# Mutating a nanobody against a DUF4258 protein

Target, a DUF4258 domain-containing protein from Planctomycetota: MATRDEVVGFLSLFKGCLMLERYDVRDREKNRQALIDLDIAPQERREVLLGLEPEDYVAGPKPDDTDHTKDVWEFGTSLEGTEVYVKLRVVKDPNKSTVYRALVWSFHPAEYPMDYPLRGGGS

Starting nanobody: QVQLVETGGGLVQAGGSLRLSCAASGRDFSLLNMAWFRQAPGTEREFVALIDPFDVTNYADSVKGRFVISRDNDKNMAYLQMNSLKSEDTAIYYCGATYFLLGKILRKPSEYKYWGQGTQVTVSS

Structure prediction before any mutation:
């Protein structure tokens, strides 16, 4: 479980990648269907991602459930009353390993309730 | 959680060059803003240069054009190339790190969470 400072650092890096257009959204059925289900364009998804806050943190860095060699960061946000699950990575660019790129692994309506450890009365 | 080790200090004649290295251990190098600070006897630790994860740099006016900061994200290293050295560059040089904050330029020692032991640079006439 990351500290608030670590989550802020990750979001800074991730958003920096988005602002530099150094990102990819994984081409997956759930990610494609999510745009239809949420009635948003890819540009609107980008704006939602740029708006992520530390309070939206769910978990990570942790090994991905399906590929334990890949660390992921999980977030949740709300879009017009629908809770949206977001799974993110920042990786070295495959064409230039000294440069970072963001990878949006998942962006779709949540299938299960999520816990937000940075929310609450102690913060 | 992050450990920093500086190398490369030493004695050099005025006008000479020296390259400092900072090795970072631990995970999360991608999240770190890396910086060099220096401290001469009787003074407070002062900012020299920083580099963020996107290779964006910032320099103190006193070193601009003479010093070049760089990083190697594959090796978890930061470097300070110091050229045209002057006697006033004599100091203990410290590598510092803290989590990157988008839109912020972090030039104050109090903003840095992790520090190396320092390496002495002495510039003689």
């Amino acid at each position: 479980m990351a500290t608030r400072d670590e989550v802020v650092g990750f979001l800074s890096l991730f958003k920096g990648c988005l602002m530099l257009e150094r990102y990819d959204v994984r081409d997956r059925e759930k990610n494609r269907q999510a745009l239809i289900d949420l009635d948003i364009a890819p540009q609107e998804r980008r704006e939602v991602l740029l708006g992520l806050e530390p309070e939206d943190y769910v978990a990570g860095p942790k090994p991905d459930d399906t590929d334990h060699t890949k660390d992921v960061w999980e977030f949740g946000t709300s879009l017009e009353g629908t809770e949206v699950y977001v799974k993110l990575r920042v990786v070295k660019d495959p064409n230039k390993s000294t440069v970072y790129r963001a990878l949006v692994w998942s962006f779709h309506p949540a299938e299960y309730p999520m816990d937000y450890p940075l929310r609450g009365g102690g913060s | 959680q992050v450990q920093l080790v500086e190398t490369g200090g030493g004695l050099v004649q005025a006008g000479g060059s020296l390259r400092l290295s900072c090795a970072a251990s631990g995970r999360d190098f991608s999240l770190l803003n890396m910086a060099w600070f220096r401290q001469a006897p009787g003074t407070e630790r002062e900012f020299v240069a920083l580099i963020d994860p996107f290779d964006v740099t910032n320099y103190a006016d006193s070193v601009k054009g003479r010093f070049v900061i760089s990083r190697d994200n594959d090796k978890n290293m930061a470097y300070l190339q110091m050229n045209s050295l002057k006697s006033e560059d004599t100091a203990i040089y410290y590598c510092g790190a803290t989590y990157f904050l988008l839109g912020k330029i972090l030039r104050k020692p109090s903003e840095y969470k992790y520090w190396g032991q320092g390496t002495q640079v002495t510039v003689s006439s």

The target site spans a helical stretch from Asp5 to Leu20, plus strand and loop residues including Pro61, Trp73, Lys92 and Tyr100. Numbering is sequential along each chain, not by antibody convention, and all mutations are in the nanobody. Structures and binding outcomes alike are computed, with no experiment behind them. Each design is made from and compared with the current lead, initially the starting nanobody.

## Glycine in place of Asp55

What does removing this CDR2 side chain do?

Prediction: Binding is expected to stay about the same. Neither residue makes steady contact with the target, and the lead is unchanged.

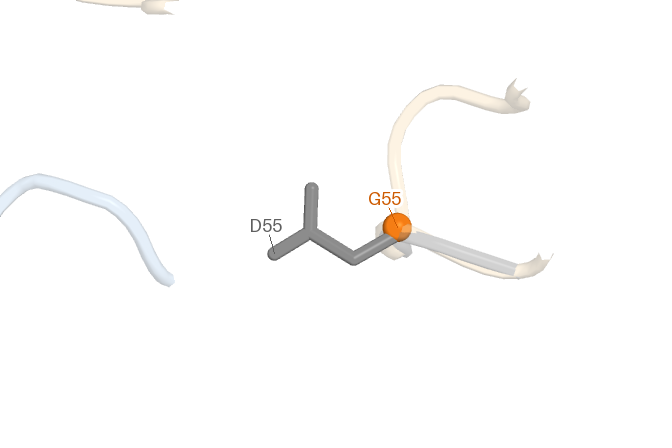
Glycine in place of Asp55, with no target residue close enough to draw; close-ups show old side chains gray, new ones orange and target residues blue. The close-ups each come from a single predicted structure, whose polar contacts are dashed; the text goes by what most predictions agree on, which may be fewer bonds.

## Tyrosine in place of Phe29, Phe100 and Leu101

How do tyrosines fare in CDR1 and CDR3?

Prediction: They are predicted to weaken binding greatly. Phe100 had packed against target Ser12 and Leu13, while Phe29 and Leu101 only grazed the target. No reliable pose emerges, so the responsible mutation is unknown.

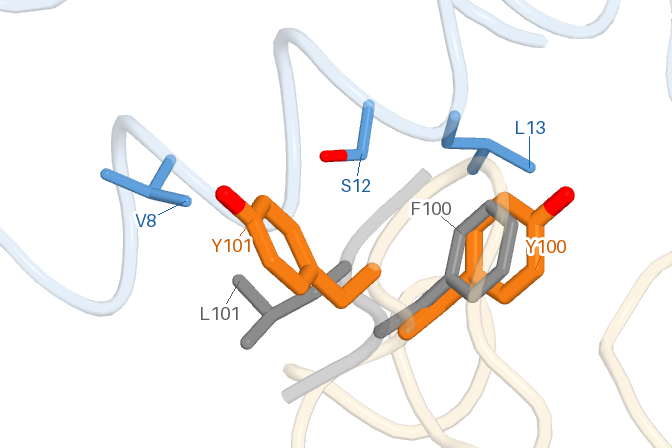
Tyrosine in place of Phe100 and Leu101, beside target Val8, Ser12 and Leu13.

## Valine in place of Thr98

Does losing this CDR3 hydroxyl matter?

Prediction: The mutation is predicted to destabilize the complex. Neither side chain steadily touches the target, and nanobody Asp55 gains contact with the target's own Thr98, so the contacts leave the loss unexplained.

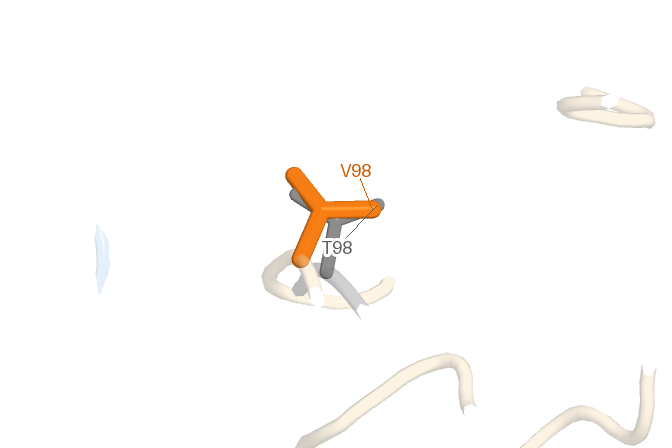
Valine in place of Thr98, with no target residue close enough to draw.

## Glutamine in place of Phe54

What happens when an amide replaces this CDR2 ring?

Prediction: Binding is predicted to weaken. Phenylalanine covers target Leu13, Gly16, Cys17 and Leu20. Glutamine keeps Leu13 and hydrogen-bonds to target Arg22, apparently too little compensation for the lost nonpolar packing. Nanobody Tyr99 also loses its hydrogen bond to target Glu6.

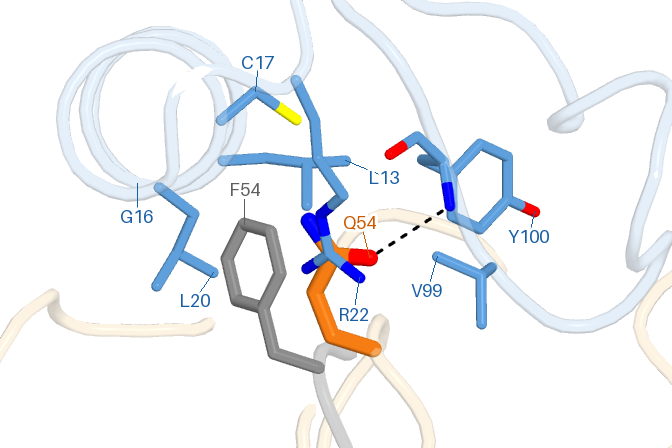
Glutamine in place of Phe54, near target Leu13, Gly16, Cys17, Leu20 and Arg22.

## Aspartate in place of Ser30

How does added negative charge affect CDR1?

Prediction: It is predicted to strengthen binding, and this design becomes the current lead. Serine simply rests against target Tyr100. Aspartate keeps that contact, hydrogen-bonds to the tyrosine and forms a salt bridge with target Lys92, a likely source of the gain. Framework Asn73 adds a backbone hydrogen bond with that lysine, although the bond from nanobody Tyr99 to target Glu6 disappears.

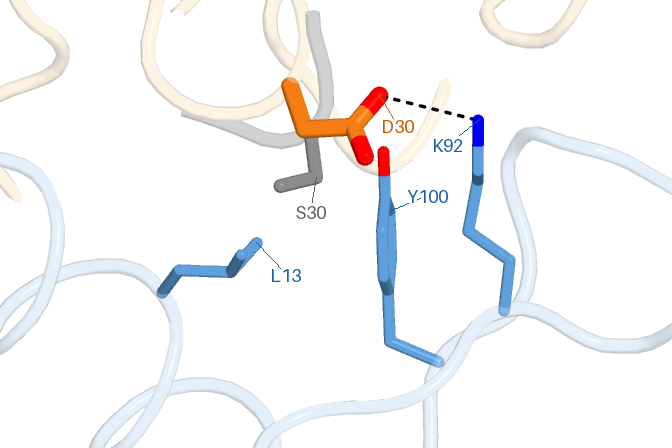
Aspartate in place of Ser30, with target Leu13, Lys92 and Tyr100.

## Valine in place of Phe54

What does a smaller nonpolar residue do here?

Prediction: Valine is predicted to destabilize the complex severely. It retains target Tyr100, which Phe54 also touches in the current lead, but loses Leu13, Gly16, Cys17 and Leu20. Since the longer, polar glutamine cost less in the earlier lead, reach probably matters as well as hydrophobicity.

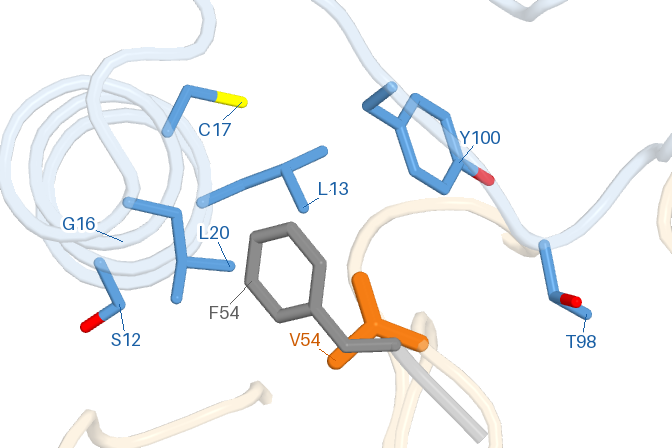
Valine in place of Phe54, with target Leu13, Gly16, Cys17, Leu20 and Tyr100.

## Threonine in place of Asp28, tryptophan in place of Phe54, arginine in place of Leu102

What follows from mutating all three CDRs?

Prediction: Binding is predicted to weaken sharply, with no dependable pose. Asp28 had lain against target Glu6, Phe54 on its nonpolar patch, and Leu102 along target Ser12, Lys15, Gly16 and Met19. Arginine might be repelled by Lys15, but the effects cannot be separated here.

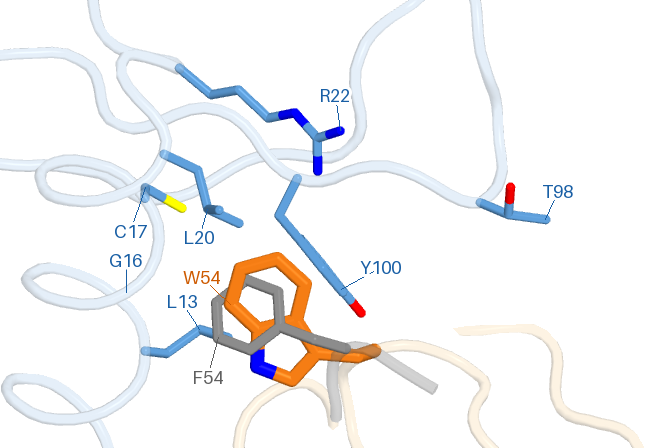
Tryptophan in place of Phe54, near target Leu13, Gly16, Cys17, Leu20 and Tyr100.

## Threonine in place of Asp28

How does this CDR1 mutation behave alone?

Prediction: It is predicted to destabilize the complex greatly. Threonine still touches target Glu6 and removes a pairing of like charges. Yet Asp30 loses its bonds to target Lys92 and Tyr100, and Asn73 its bond to Lys92. New contacts, from Arg27 to target Asp71 and Leu31 to target Trp73, suggest that the loop shifts at a net cost.

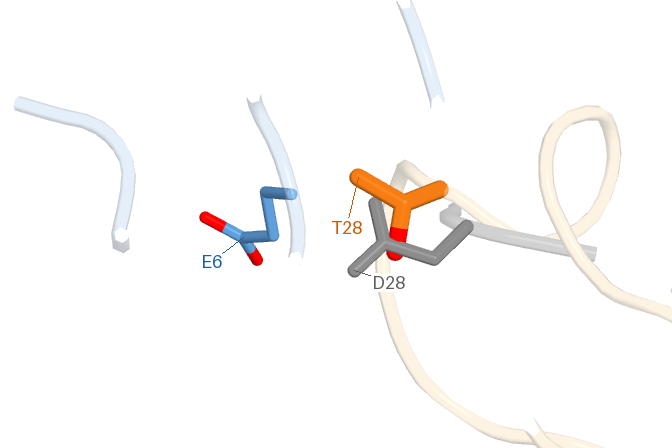
Threonine in place of Asp28, beside target Glu6.

## Isoleucine in place of Pro53

What does a branched side chain do at this CDR2 position?

Prediction: The mutation is predicted to weaken binding drastically. Proline packs against target Leu13, whereas the variant has no trustworthy pose. Extra bulk or lost rigidity may disturb the loop carrying Phe54.

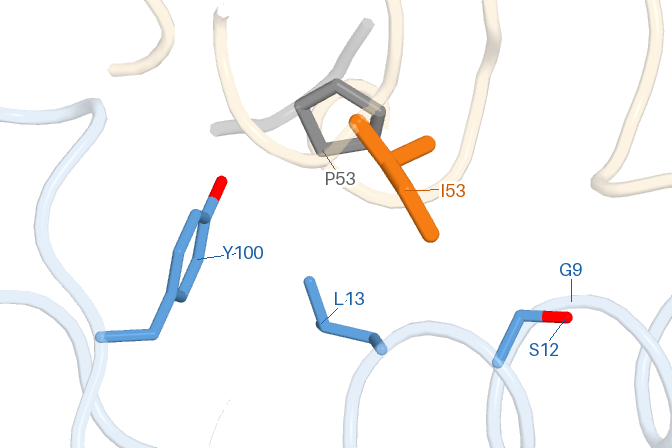
Isoleucine in place of Pro53, overlaid on the earlier design's pose, with target Gly9, Ser12, Leu13 and Tyr100.

## Glutamate in place of Leu31, tyrosine in place of Phe54, glutamate in place of Tyr99

How does added polarity across the CDRs play out?

Prediction: Together the mutations are predicted to destabilize the complex severely, leaving the pose uncertain. Leu31 had covered target Gly9, Phe10 and Leu13, Phe54 the adjoining patch, and Tyr99 target Asp5 and Glu6. Glutamate plausibly suits neither nonpolar nor acidic surroundings, though no mutation is isolated.

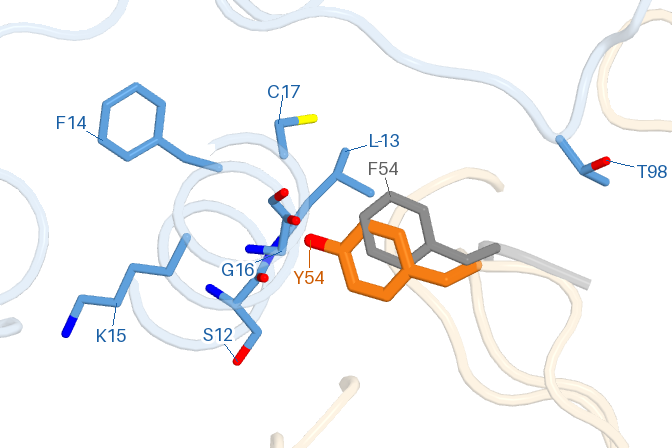
Tyrosine in place of Phe54, overlaid on the earlier design's pose, near target Leu13, Gly16 and Cys17.

## Phenylalanine in place of Asp28

What does an aromatic ring do at this CDR1 position?

Prediction: Phenylalanine is predicted to stabilize the complex, and this design takes over as the current lead. The ring keeps contact with target Glu6 and extends to target Pro61 and Trp73. Threonine also removed the charge but fared poorly, so the added packing is the likelier explanation.

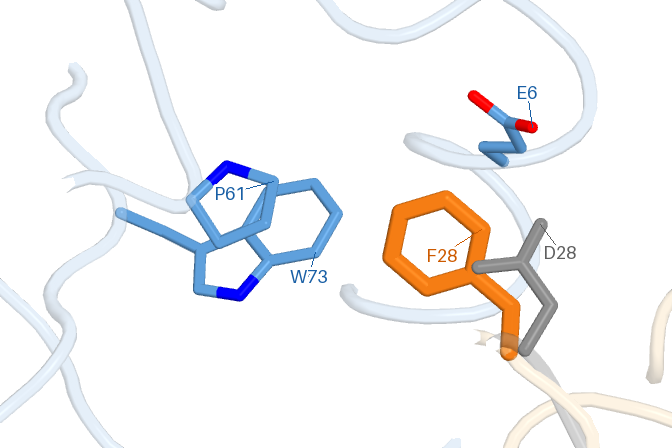
Phenylalanine in place of Asp28, with target Glu6, Pro61 and Trp73.

## Glycine in place of Asp55, valine in place of Thr98, isoleucine in place of Leu101

What do these CDR2 and CDR3 mutations do together?

Prediction: The combination is predicted to strengthen binding, and all three carry forward in the current lead. Contacts do not explain why. Position 55 goes from packing against target Thr98 to brushing it, nanobody position 98 still lacks steady contact, and isoleucine grazes target Val8 and Ser12 as leucine did. In the starting nanobody, the glycine alone was neutral and the valine unfavorable, but the background has since changed, so isoleucine cannot simply be credited.

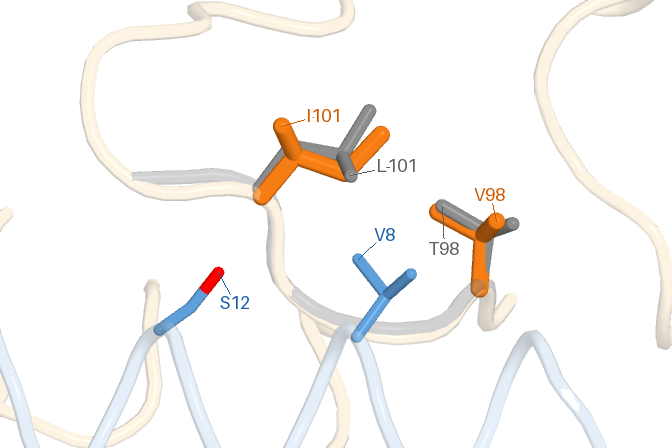
Isoleucine in place of Leu101 and valine in place of Thr98, with target Val8 and Ser12.

## Asparagine in place of Phe54, histidine in place of Tyr99, threonine in place of Leu102

How do smaller polar residues fare in CDR2 and CDR3?

Prediction: They are predicted to weaken binding greatly, and no credible pose results. The original side chains all pack along the target's helical stretch, from Asp5 to Leu20. Losing that coverage is a plausible cause, with each mutation's share unknown.

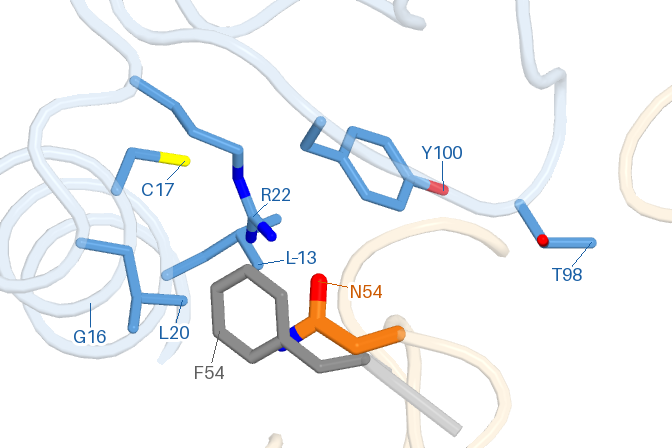
Asparagine in place of Phe54, near target Leu13, Gly16, Cys17, Leu20 and Tyr100.

## Tyrosine in place of Phe28, serine in place of Asp30, isoleucine in place of Leu31

How does CDR1 respond to this combination?

Prediction: The design is predicted to destabilize the complex. Tyrosine keeps target Glu6 and Pro61 but misses Trp73. Serine gives up the salt bridge to target Lys92. Isoleucine touches target Glu6 and Gly9, losing Phe10, Leu13 and Trp73. Any of these losses could contribute.

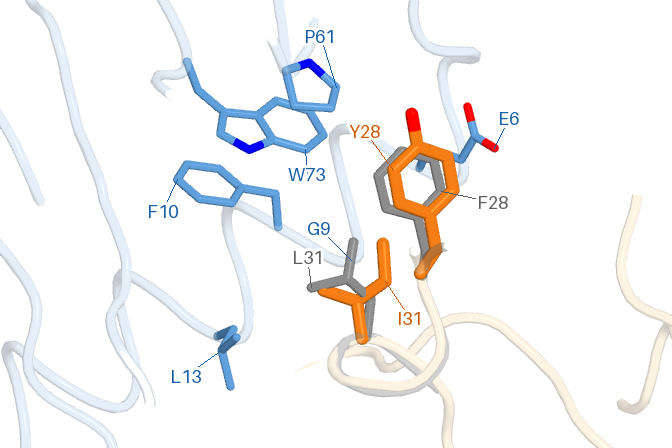
Isoleucine in place of Leu31 and tyrosine in place of Phe28, with target Glu6, Gly9, Phe10, Leu13, Pro61 and Trp73.

## Histidine in place of Leu31

What does a polar ring do here in CDR1?

Prediction: Binding is predicted to weaken substantially. Histidine keeps target Phe10 and Leu13 but loses Gly9 and Trp73. The Asp30 salt bridge also goes, as do Asn73's backbone hydrogen bonds with target Lys92 and Ser97. Leucine's fit on this nonpolar surface may hold those contacts in position.

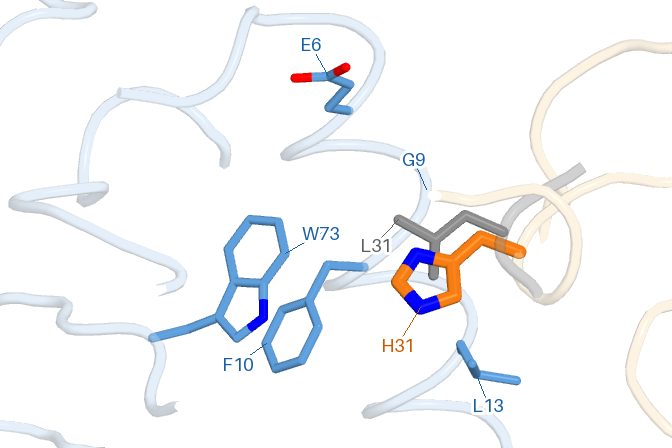
Histidine in place of Leu31, with target Glu6, Gly9, Phe10, Leu13 and Trp73.

## Alanine in place of Pro53

What does a small side chain do at this CDR2 position?

Prediction: Alanine is predicted to weaken binding. Proline only brushes the target in the current lead. Alanine gains a backbone hydrogen bond with target Tyr100, but Phe54 loses target Leu20 and Asn73 its bond with target Lys92. Since isoleucine was also unfavorable, proline may serve mainly to shape the loop.

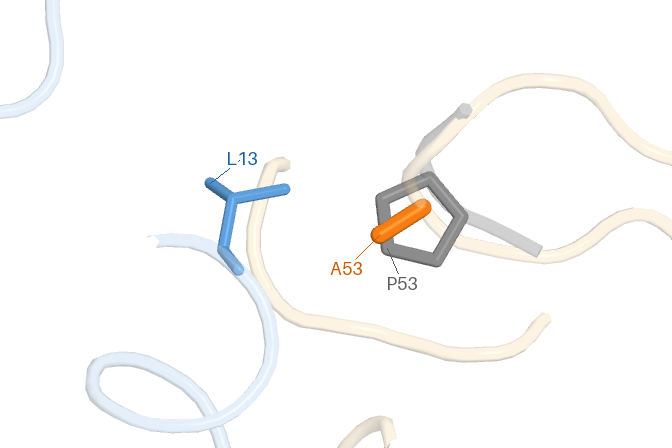
Alanine in place of Pro53, beside target Leu13.

## The resulting nanobody

The best design carries Phe28, Asp30, Gly55, Val98 and Ile101. It is predicted to bind far more strongly than the starting nanobody, through a confidently modelled interface.

Final sequence: QVQLVETGGGLVQAGGSLRLSCAASGRFFDLLNMAWFRQAPGTEREFVALIDPFGVTNYADSVKGRFVISRDNDKNMAYLQMNSLKSEDTAIYYCGAVYFILGKILRKPSEYKYWGQGTQVTVSS

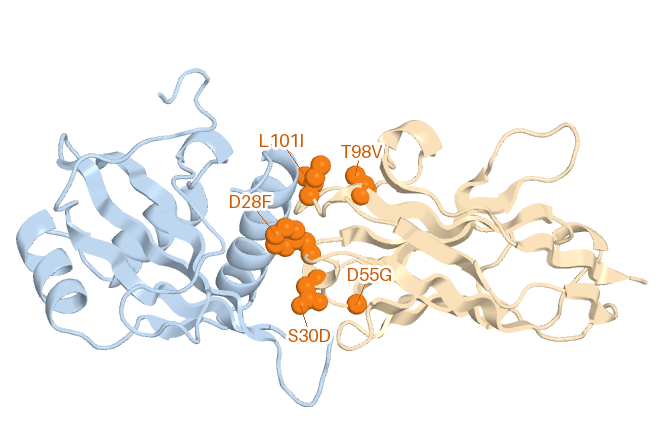
The final complex, with the target pale blue, the nanobody pale orange and mutated side chains as orange spheres.

## What this target wants

The predictions favor nonpolar packing flanked by matched charges. Nanobody Phe54 covers target Leu13, Gly16, Cys17 and Leu20; Leu31 fits against Gly9, Phe10, Leu13 and Trp73; and Phe28 reaches Pro61 and Trp73. Aspartate at 30 pairs with target Lys92, as does framework Asp74, while Asn73 adds hydrogen bonds nearby.

In CDR3, Tyr99 rests on target Asp5 and Glu6, Lys113 pairs with Asp5, and Phe100 and Leu102 pack on the helix while their backbones hydrogen-bond to Ser12. None of these was mutated alone, so their individual importance is less certain.

The predictions argue against smaller or polar residues at 54, histidine at 31, threonine at 28 and replacing Pro53. They also suggest judging a mutation by its effect on neighbors, since a new hydrogen bond or a relieved repulsion can cost contacts elsewhere.